The target was a NIPSNAP domain-containing protein from Hyphomicrobiales, possibly just one domain of it: MAIFEMRTYTIRVGLLQDYLNLYHAEGHAIHCRFLGPSVAWFCSEVGELNQVIMIWRYDSHQDREERRERLYADPGWLAFIPKTRAFIERMENRIVKPAFFSPLQ

The starting binder was a 118-residue nanobody: QVQLQESGGGLVQAGGSLRLSCAASGTNISRYVLGWYRQAPGKERELVAGITGGGRTSYADSVKSRFTISRDNAKNTVYLQMNSLKPEDTAVYYCAAINEDNPLNAYWGQGTQVTVSS

Predicted complex (target, then binder):
């Protein structure tokens, strides 16, 4: 059964664009190579500011575990990940299933 | 409290070999992605090698075929075998334990100096 993972990162004040530039330059292509295209990628506009929100779809929890293990075996990803520590204050993660009436399945 | 401690560094002639060890305490490393990184004076820290909980390995291009990463989960230890050492490998070597679900909570060792003389 398909699952969706919502990852929400709170970015340090003043560094949102710098994070987006780093991720785009060094992480995004690798991330998508292993996970496929994201369902969505957002930046907060109103409410809790300085957040990015990304949504990924997997065929199952096992599919998620396998894709992410392969991601973390990529040398470009492992070179990129430590650089994000300077930008990200907090990571939050939710794994959800679509309701039967959801337009996303 | 989680601690990582590197050992095995030192001075070696070009062409020589060293084996680095990184012993973990305060956590079980079996689920972590483990990595070796290095930093030469005036340079940014760079990836050397990584190994996942499932045993998949990765290497920087500059060290492929010369270096081998391995893990011994029973001893809570990760290793880096470094063969055919070059002066360009001179750096402080750090081990890291990375949580795939929350990489902000990565743990880092204090580092061990490797010096390769020409």
């Amino acid at each position: 059964m398909a699952i969706f993972e919502m990852r929400t990162y709170t970015i340090r004040v003043g560094l949102l664009q710098d994070y987006l530039n780093l991720y785009h330059a060094e992480g995004h292509a690798i991330h998508c190579r292993f996970l496929g295209p994201s369902v969505a990628w957002f930046c907060s506009e109103v409410g809790e500011l300085n957040q990015v929100i990304m949504i990924w779809r997997y065929d199952s929890h096992q599919d998620r575990e396998e894709r992410r293990e392969r991601l973390y075996a990529d040398p470009g990803w492992l070179a990129f990940i430590p650089k994000t520590r300077a930008f990200i204050e907090r990571m939050e993660n939710r794994i959800v299933k679509p309701a039967f009436f959801s337009p996303l399945q | 409290q989680v601690q990582l401690q590197e050992s095995g560094g030192g001075l070696v002639q070009a062409g020589g070999s060293l084996r680095l060890s990184c012993a973990a305490s305060g956590t079980n490393i079996s689920r972590y992605v483990l990595g070796w990184y290095r930093q030469a004076p005036g340079k940014e820290r760079e990836l050397v090698a990584g190994i996942t909980g499932g045993g998949r390995t990765s290497y920087a291009d500059s060290v492929k075929s010369r270096f081998t990463i391995s893990r011994d989960n029973a001893k809570n230890t990760v290793y880096l075998q470094m063969n055919s050492l070059k002066p360009e490998d001179t750096a402080v070597y750090y081990c890291a334990a990375i949580n795939e679900d929350n990489p902000l909570n990565a743990y880092w060792g204090q580092g061990t100096q490797v010096t390769v003389s020409s």

The site centered on a helical stretch of the target from Arg64 to Arg85, bordered by strand residues such as Arg7 and Met91. The nanobody's CDR2 lay along target Glu69, Ala73 and Pro75, while its framework residues Tyr37, Leu47 and Trp108 covered target Pro75, Leu78, Ala79 and Pro82. CDR3 made polar contacts with the target's Arg7, Arg64 and Arg68 and packed against Ile81, Ile88 and Met91.

All structures and binding effects here are model predictions, and experiments might show something different. Each round changed the best design so far, called the baseline. Swaps always refer to the nanobody, and both chains are numbered sequentially, without an antibody numbering scheme.

## Round 1: V33A/S58T

Val33 in CDR1 rested on target Tyr72, and Ser58 in CDR2 on target Pro75. With both swapped, the design was expected to be a weaker binder. Ala33 still reached Tyr72, but Thr58 traded Pro75 for Ala73, and the backbone of binder Glu100 lost its hydrogen bond to Tyr72. A smaller side chain at 33 or a branched one at 58 may have unsettled the fit.

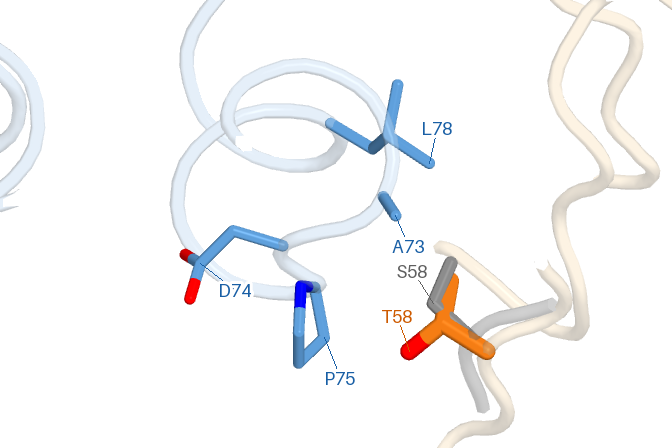
S58T near Ala73 and Pro75, with the old side chain in gray, the new one in orange and target residues in blue. Throughout, dashed lines are the polar contacts of just the one model drawn; the description keeps to bonds found in a majority of the models.

## Round 2: S58P/Y59G

Ser58 sat against target Pro75, which its neighbor Tyr59 only grazed. The prediction was for a much weaker binder. Pro58 spread across Ala73, Pro75 and Leu78, yet binder Thr52 and Arg56 stopped packing on target Glu69. Proline restricts the backbone and glycine loosens it, so the pair may have distorted CDR2.

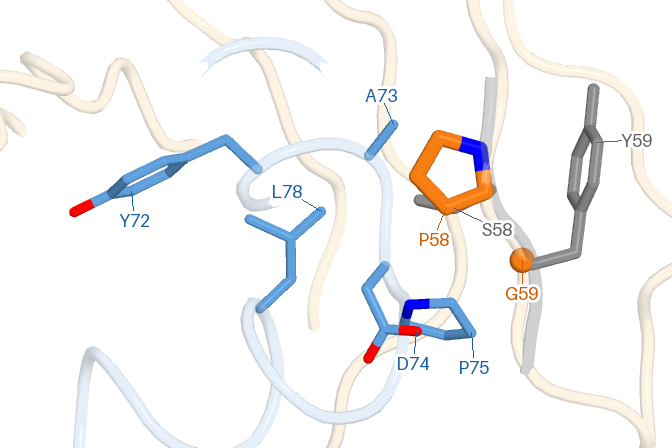
S58P/Y59G beside target Ala73, Pro75 and Leu78.

## Round 3: G54A/R56V

In CDR2, the backbone of Gly54 hydrogen-bonded to target Glu69. Arg56 lay across Glu69, Arg70 and Ala73, its positive charge close to that of Arg70. This variant was expected to bind more weakly. Ala54 lost the hydrogen bond and Val56 reached only Ala73, so loosening the hold on Glu69 probably cost more than removing the charge repulsion saved.

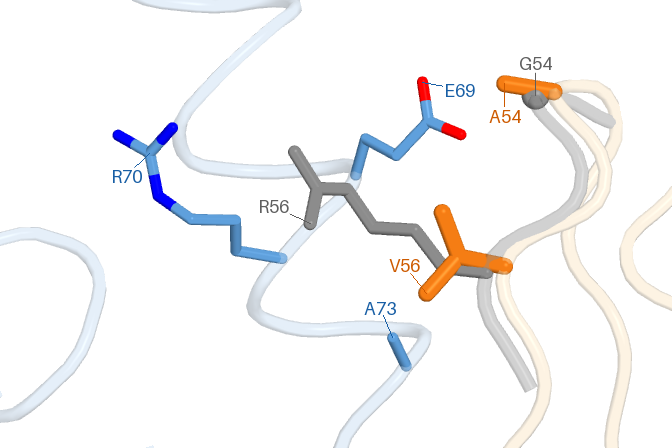
G54A/R56V facing target Glu69, Arg70 and Ala73.

## Round 4: G53N/S58L

Gly53 hardly touched target Glu69, while Ser58 leaned on Pro75. Again, a weaker binder was predicted. Asn53 remained at the margin, and Leu58 contacted Ala73, Pro75 and Leu78. The extra contact brought no evident benefit, perhaps because leucine crowded a spot where the chains already sat close.

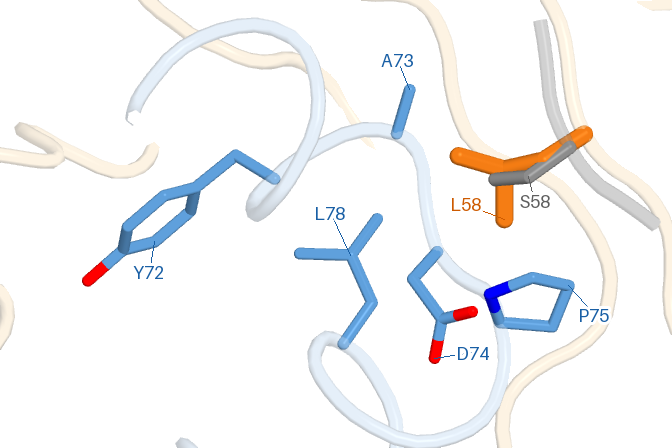
S58L against target Ala73, Pro75 and Leu78.

## Round 5: G50F/G54E

Gly50, at the start of CDR2, brushed target Leu78, and Gly54 made its backbone hydrogen bond to Glu69. Expected binding was far weaker after these swaps. Phe50 pressed against Ala73, Asp74, Pro75 and Leu78, while Glu54 put a negative charge beside Glu69. Binder Gly54's hydrogen bond to that glutamate disappeared, as did Thr52's. Both bulk and repulsion could have pushed the loop out of place.

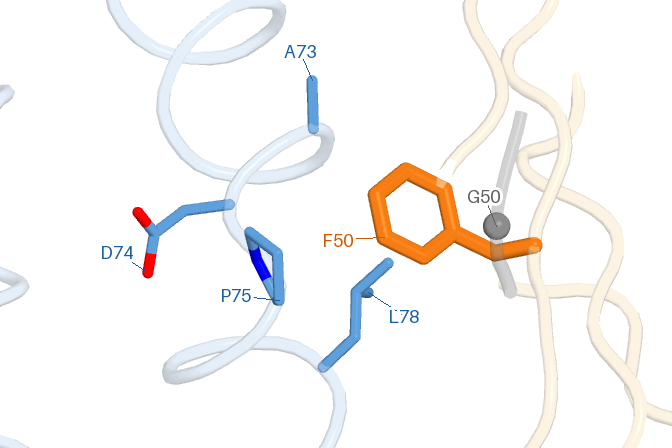
G50F beside target Ala73, Asp74, Pro75 and Leu78.

## Round 6: R56I/L104W

Arg56 spanned target Glu69, Arg70 and Ala73, and Leu104 in CDR3 lay on Arg85, Ile88, Arg90 and Met91. The result was expected to bind about as well as the baseline. Ile56 kept Glu69 and Ala73, and Trp104 covered the same residues as leucine had. Unless the effects cancelled, position 56 did not need its charge and position 104 had room for a large ring.

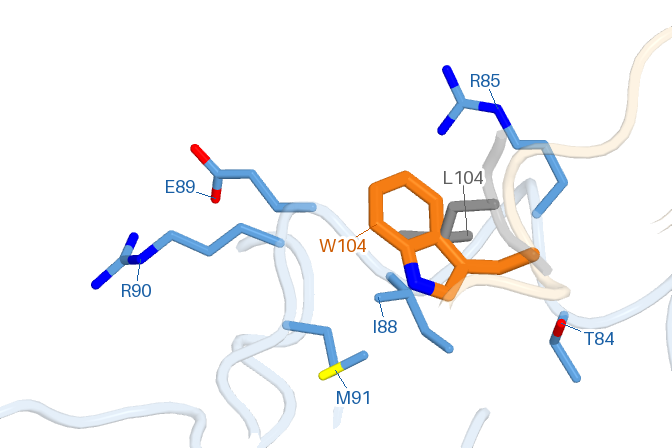
L104W over target Arg85, Ile88, Arg90 and Met91.

## Round 7: P103T/A106L

Both swaps fell in CDR3, where Pro103 packed against target Ile81 and Met91 and Ala106 scarcely reached Arg85. This design was expected to be a stronger binder, and it became the baseline. Thr103 lay against Tyr72 and Ile81. Leu106 packed on Pro82 and Arg85, and its backbone hydrogen-bonded to Arg85. Leucine plausibly filled space that alanine had left empty, though threonine may also have helped the loop settle.

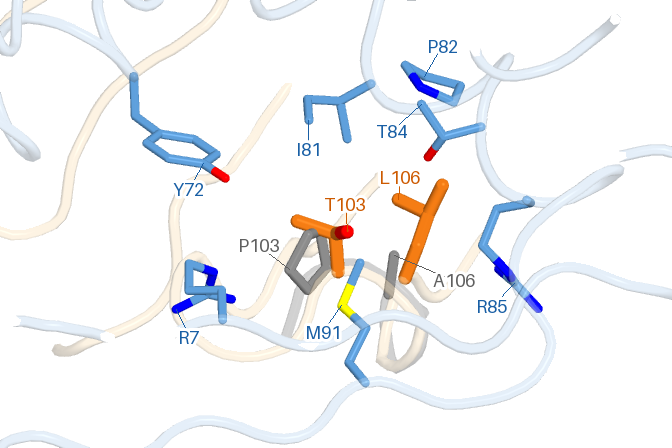
P103T/A106L among target Tyr72, Ile81, Pro82 and Arg85.

## Round 8: S58A/L104F

In the new baseline, Ser58 touched target Ala73 and Pro75, and Leu104 touched Ile88, Arg90 and Met91. Predicted binding grew stronger, so both swaps were carried forward alongside P103T/A106L. Ala58 kept serine's partners, while Phe104 lay on Ile88, Glu89 and Met91. Dropping a hydroxyl may have suited the nonpolar surface of Ala73 and Pro75, but this round could not separate that from the effect of the ring.

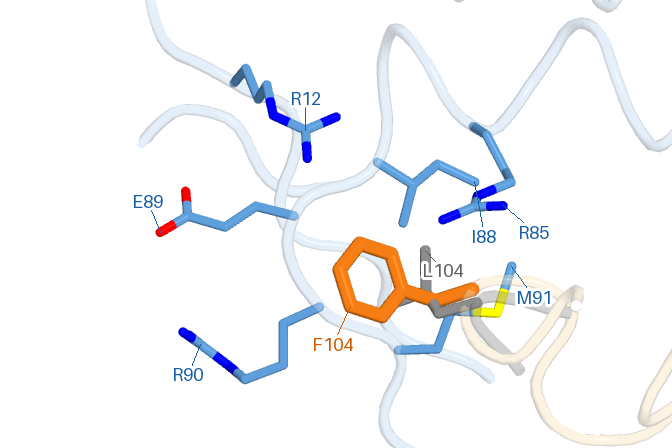
L104F near target Ile88, Glu89, Arg90 and Met91.

## Round 9: D101E/F104L

Asp101 in CDR3 formed salt bridges with target Arg64 and Arg68 and a backbone hydrogen bond to Arg7, while sitting near the like-charged Glu5. Phe104 covered Ile88, Glu89 and Met91. Expected binding was essentially unchanged, and the baseline stayed. Glu101 kept Arg64 and Arg7 but let go of Arg68. Leu104 returned to Ile88, Arg90 and Met91, adding a backbone hydrogen bond to Arg85. Either acid seemed able to serve among these arginines.

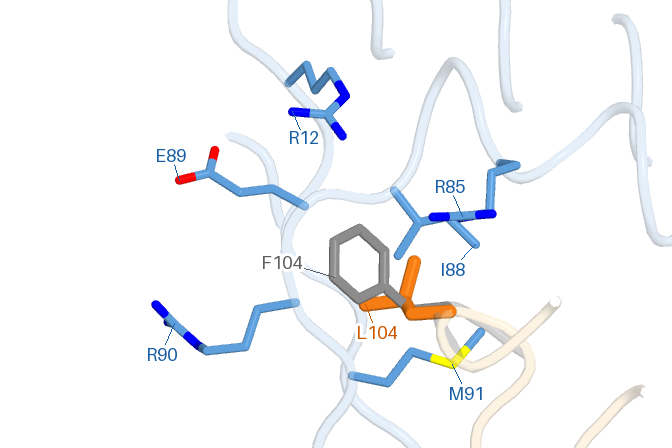
F104L beside target Arg85, Ile88, Arg90 and Met91.

## Round 10: N99Y/F104L

Asn99 in CDR3 had no lasting contact with the target, whereas Phe104 rested on Ile88, Glu89 and Met91. The variant was predicted to bind much like the baseline. Tyr99 found no steady partner either, and Leu104 settled on Arg85, Ile88, Arg90 and Met91. An aromatic ring that stayed clear of the target probably had little to contribute.

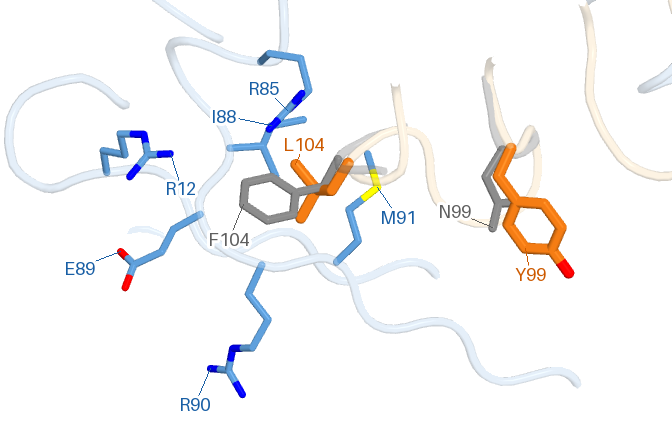
N99Y/F104L, with target Arg85, Ile88, Arg90 and Met91 drawn.

## Round 11: R56N/N102V

Arg56 stretched over target Glu69, Arg70 and Ala73, and Asn102 in CDR3 touched Met91. Swapping them gave what was expected to be a weaker binder. Asn56 hydrogen-bonded to Glu69 but gave up the packing, and Val102 lost contact with the target. The hydrogen bonds of binder Glu100 also rearranged, and Asp101 lost its link to Arg7, suggesting that CDR3 had shifted.

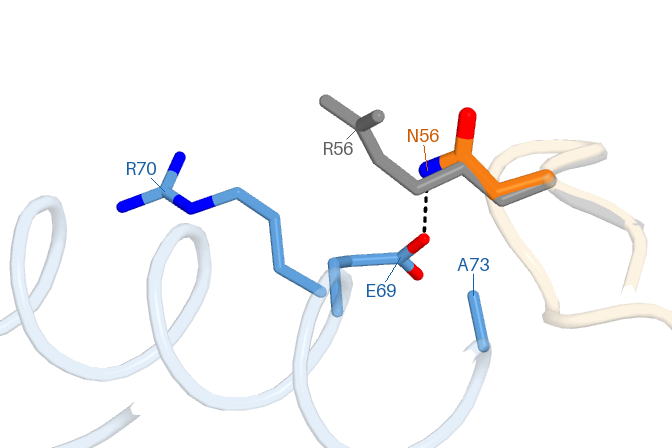
R56N facing target Glu69, Arg70 and Ala73.

## Round 12: G50W/I98T

Gly50 sat just within reach of target Leu78, and Ile98 in CDR3 packed against Ile81. A far weaker binder was expected, and the complex could not be placed with confidence. That left no reliable contacts to interpret. Still, phenylalanine at 50 had also been part of a large predicted loss, hinting that there was no room here for a ring.

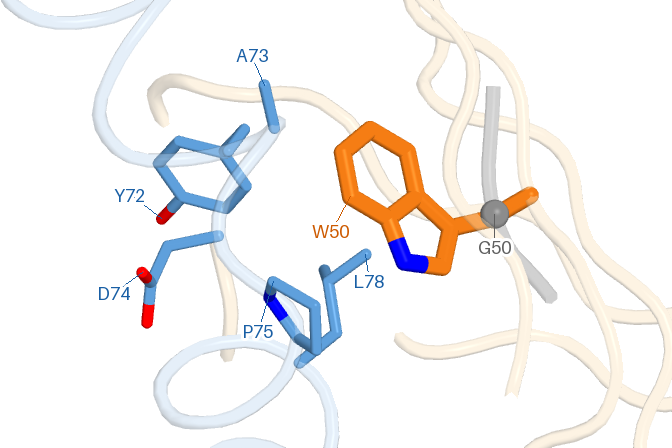
G50W near target Tyr72, Ala73, Pro75 and Leu78.

## Round 13: I98T/L106I

Ile98 touched target Ile81, while Leu106 lay on Pro82 and Arg85 with its backbone hydrogen-bonded to the latter. The pair was predicted to weaken binding. Thr98 no longer made steady contact, and Ile106 packed on Ile81 and Pro82 but lost Arg85 altogether. Threonine may have been too short and polar, and isoleucine's branch near the backbone may have been the wrong shape.

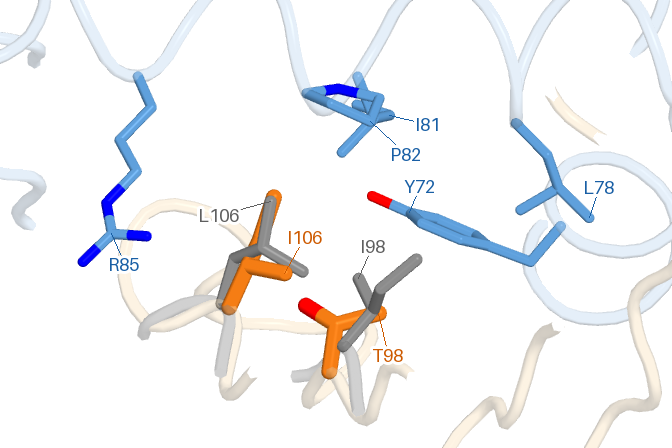
I98T/L106I around target Ile81, Pro82 and Arg85.

## Round 14: R56H/L106Y

Arg56 covered target Glu69, Arg70 and Ala73, and Leu106 covered Pro82 and Arg85. The design was expected to be a much weaker binder. His56 packed on and hydrogen-bonded to Glu69 but lost Arg70 and Ala73. Tyr106 kept leucine's contacts and added hydrogen bonds to Thr84 and the backbone of Ile81. These contacts did not readily explain so large a drop.

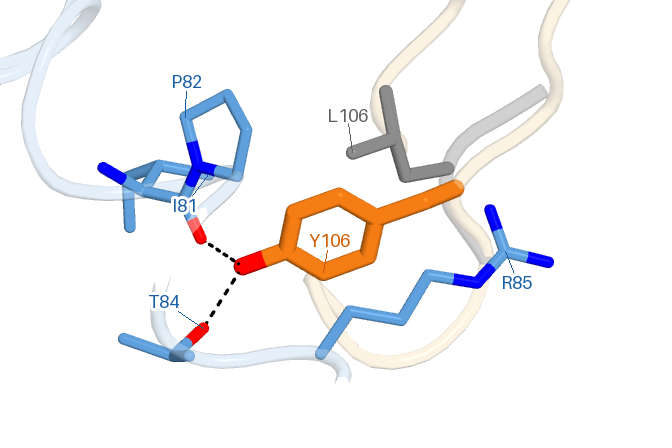
L106Y beside target Ile81, Pro82, Thr84 and Arg85.

## Round 15: A58L/D101Q

Ala58 fitted against target Ala73 and Pro75, and Asp101 linked to Arg7, Arg64 and Arg68. Predicted binding fell sharply. Leu58 extended to Leu78, as in round 4, and binder Tyr37 stopped packing on that residue. Neutral Gln101 kept only a hydrogen bond to Arg64. Since glutamate had been tolerated at 101, losing the charge likely compounded any crowding at 58.

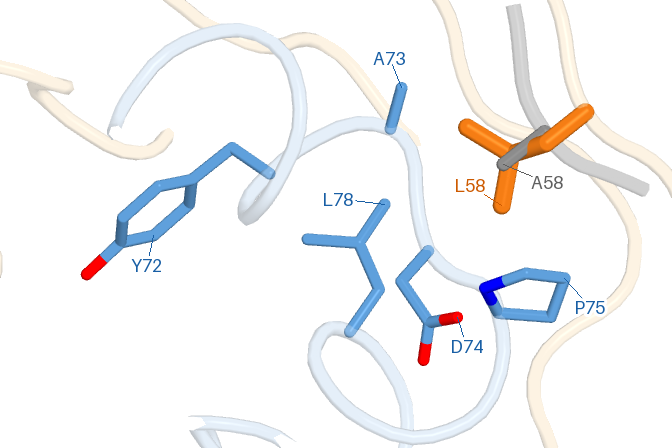
A58L against target Ala73, Pro75 and Leu78.

## Round 16: T52R/L106Q

Thr52 hydrogen-bonded to target Glu69 and packed on it, Tyr72 and Ala73, while Leu106 held Pro82 and Arg85. These swaps were expected to make a considerably weaker binder. Arg52 formed a salt bridge with Glu69, but it lost Ala73, and binder Gly54 lost its hydrogen bond. Gln106 kept only the packing on Arg85. The new charge pair apparently could not make up for a disturbed CDR2 and the lost contact with Pro82.

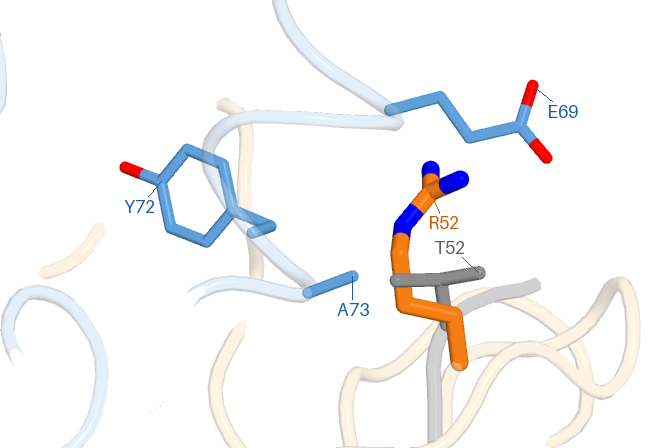
T52R near target Glu69, Tyr72 and Ala73.

## Round 17: G53K/F104L

Gly53 lay at the fringe of target Glu69, and Phe104 on Ile88, Glu89 and Met91. No real change in binding was predicted. Lys53 formed no salt bridge with Glu69, probably because this position was poorly placed to reach it. Leu104 once more took up Ile88, Arg90 and Met91.

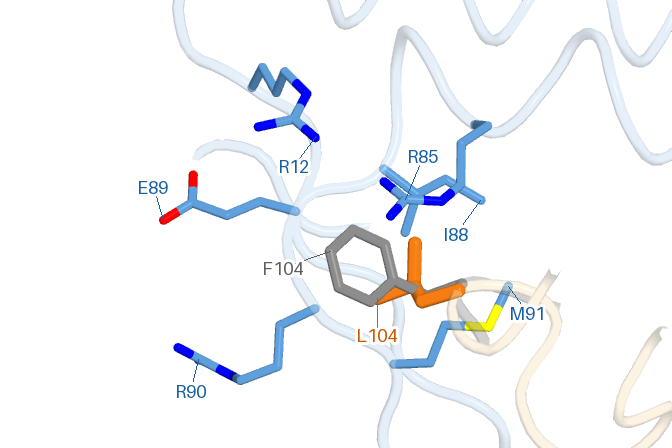
F104L over target Ile88, Arg90 and Met91.

## Round 18: N28S/F104L

Asn28 in CDR1 had no steady target partner, and Phe104 packed on Ile88, Glu89 and Met91. This design was expected to bind on a par with the baseline. Ser28 stayed off the interface, and Leu104 lay on Ile88, Arg90 and Met91. With leucine repeatedly matching phenylalanine, S58A looked the likelier source of the round 8 gain, although it was never tried alone.

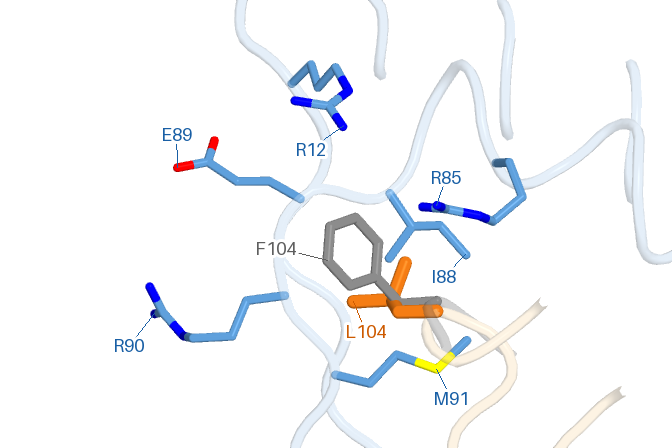
F104L next to target Ile88, Glu89, Arg90 and Met91.

## What this target wants from a binder

The best design was the baseline from round 8, carrying S58A/P103T/L104F/A106L: QVQLQESGGGLVQAGGSLRLSCAASGTNISRYVLGWYRQAPGKERELVAGITGGGRTAYADSVKSRFTISRDNAKNTVYLQMNSLKPEDTAVYYCAAINEDNTFNLYWGQGTQVTVSS

It was expected to be a stronger binder than the starting nanobody, and its interface was predicted with confidence.

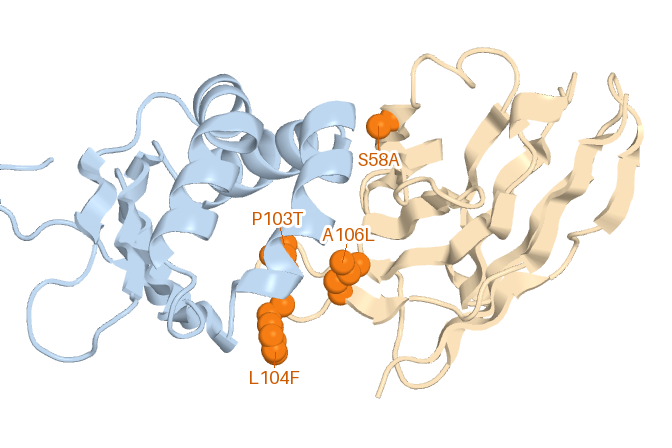
The final complex, with the target in pale blue, the binder in pale orange and the side chains changed from the start as orange spheres.

Because every round paired swaps, the lessons for single positions are inferences. In CDR2, the predictions favor a close fit with small residues: glycine at 50, alanine at 58 against target Ala73 and Pro75, and Thr52 and Gly54 hydrogen-bonding to target Glu69. Position 56 did best with arginine or isoleucine, which packed on both Glu69 and Ala73.

In CDR3, they favor an acid at 101 facing target Arg64, Ile98 and Thr103 against target Ile81, and leucine at 106 on target Pro82 and Arg85. Position 104 accepted leucine, phenylalanine or tryptophan over target Ile88 and Met91. Val33 and Glu100 on target Tyr72, together with framework Tyr37, Leu47 and Trp108, completed the interface, while positions 28, 53 and 99 offered little.

The predictions argue against rings at 50, anything larger than serine at 58, an acid at 54 beside Glu69, and a neutral residue at 101. Added contacts alone were a poor guide, since several designs gained packing, hydrogen bonds or a salt bridge and were still expected to bind more weakly.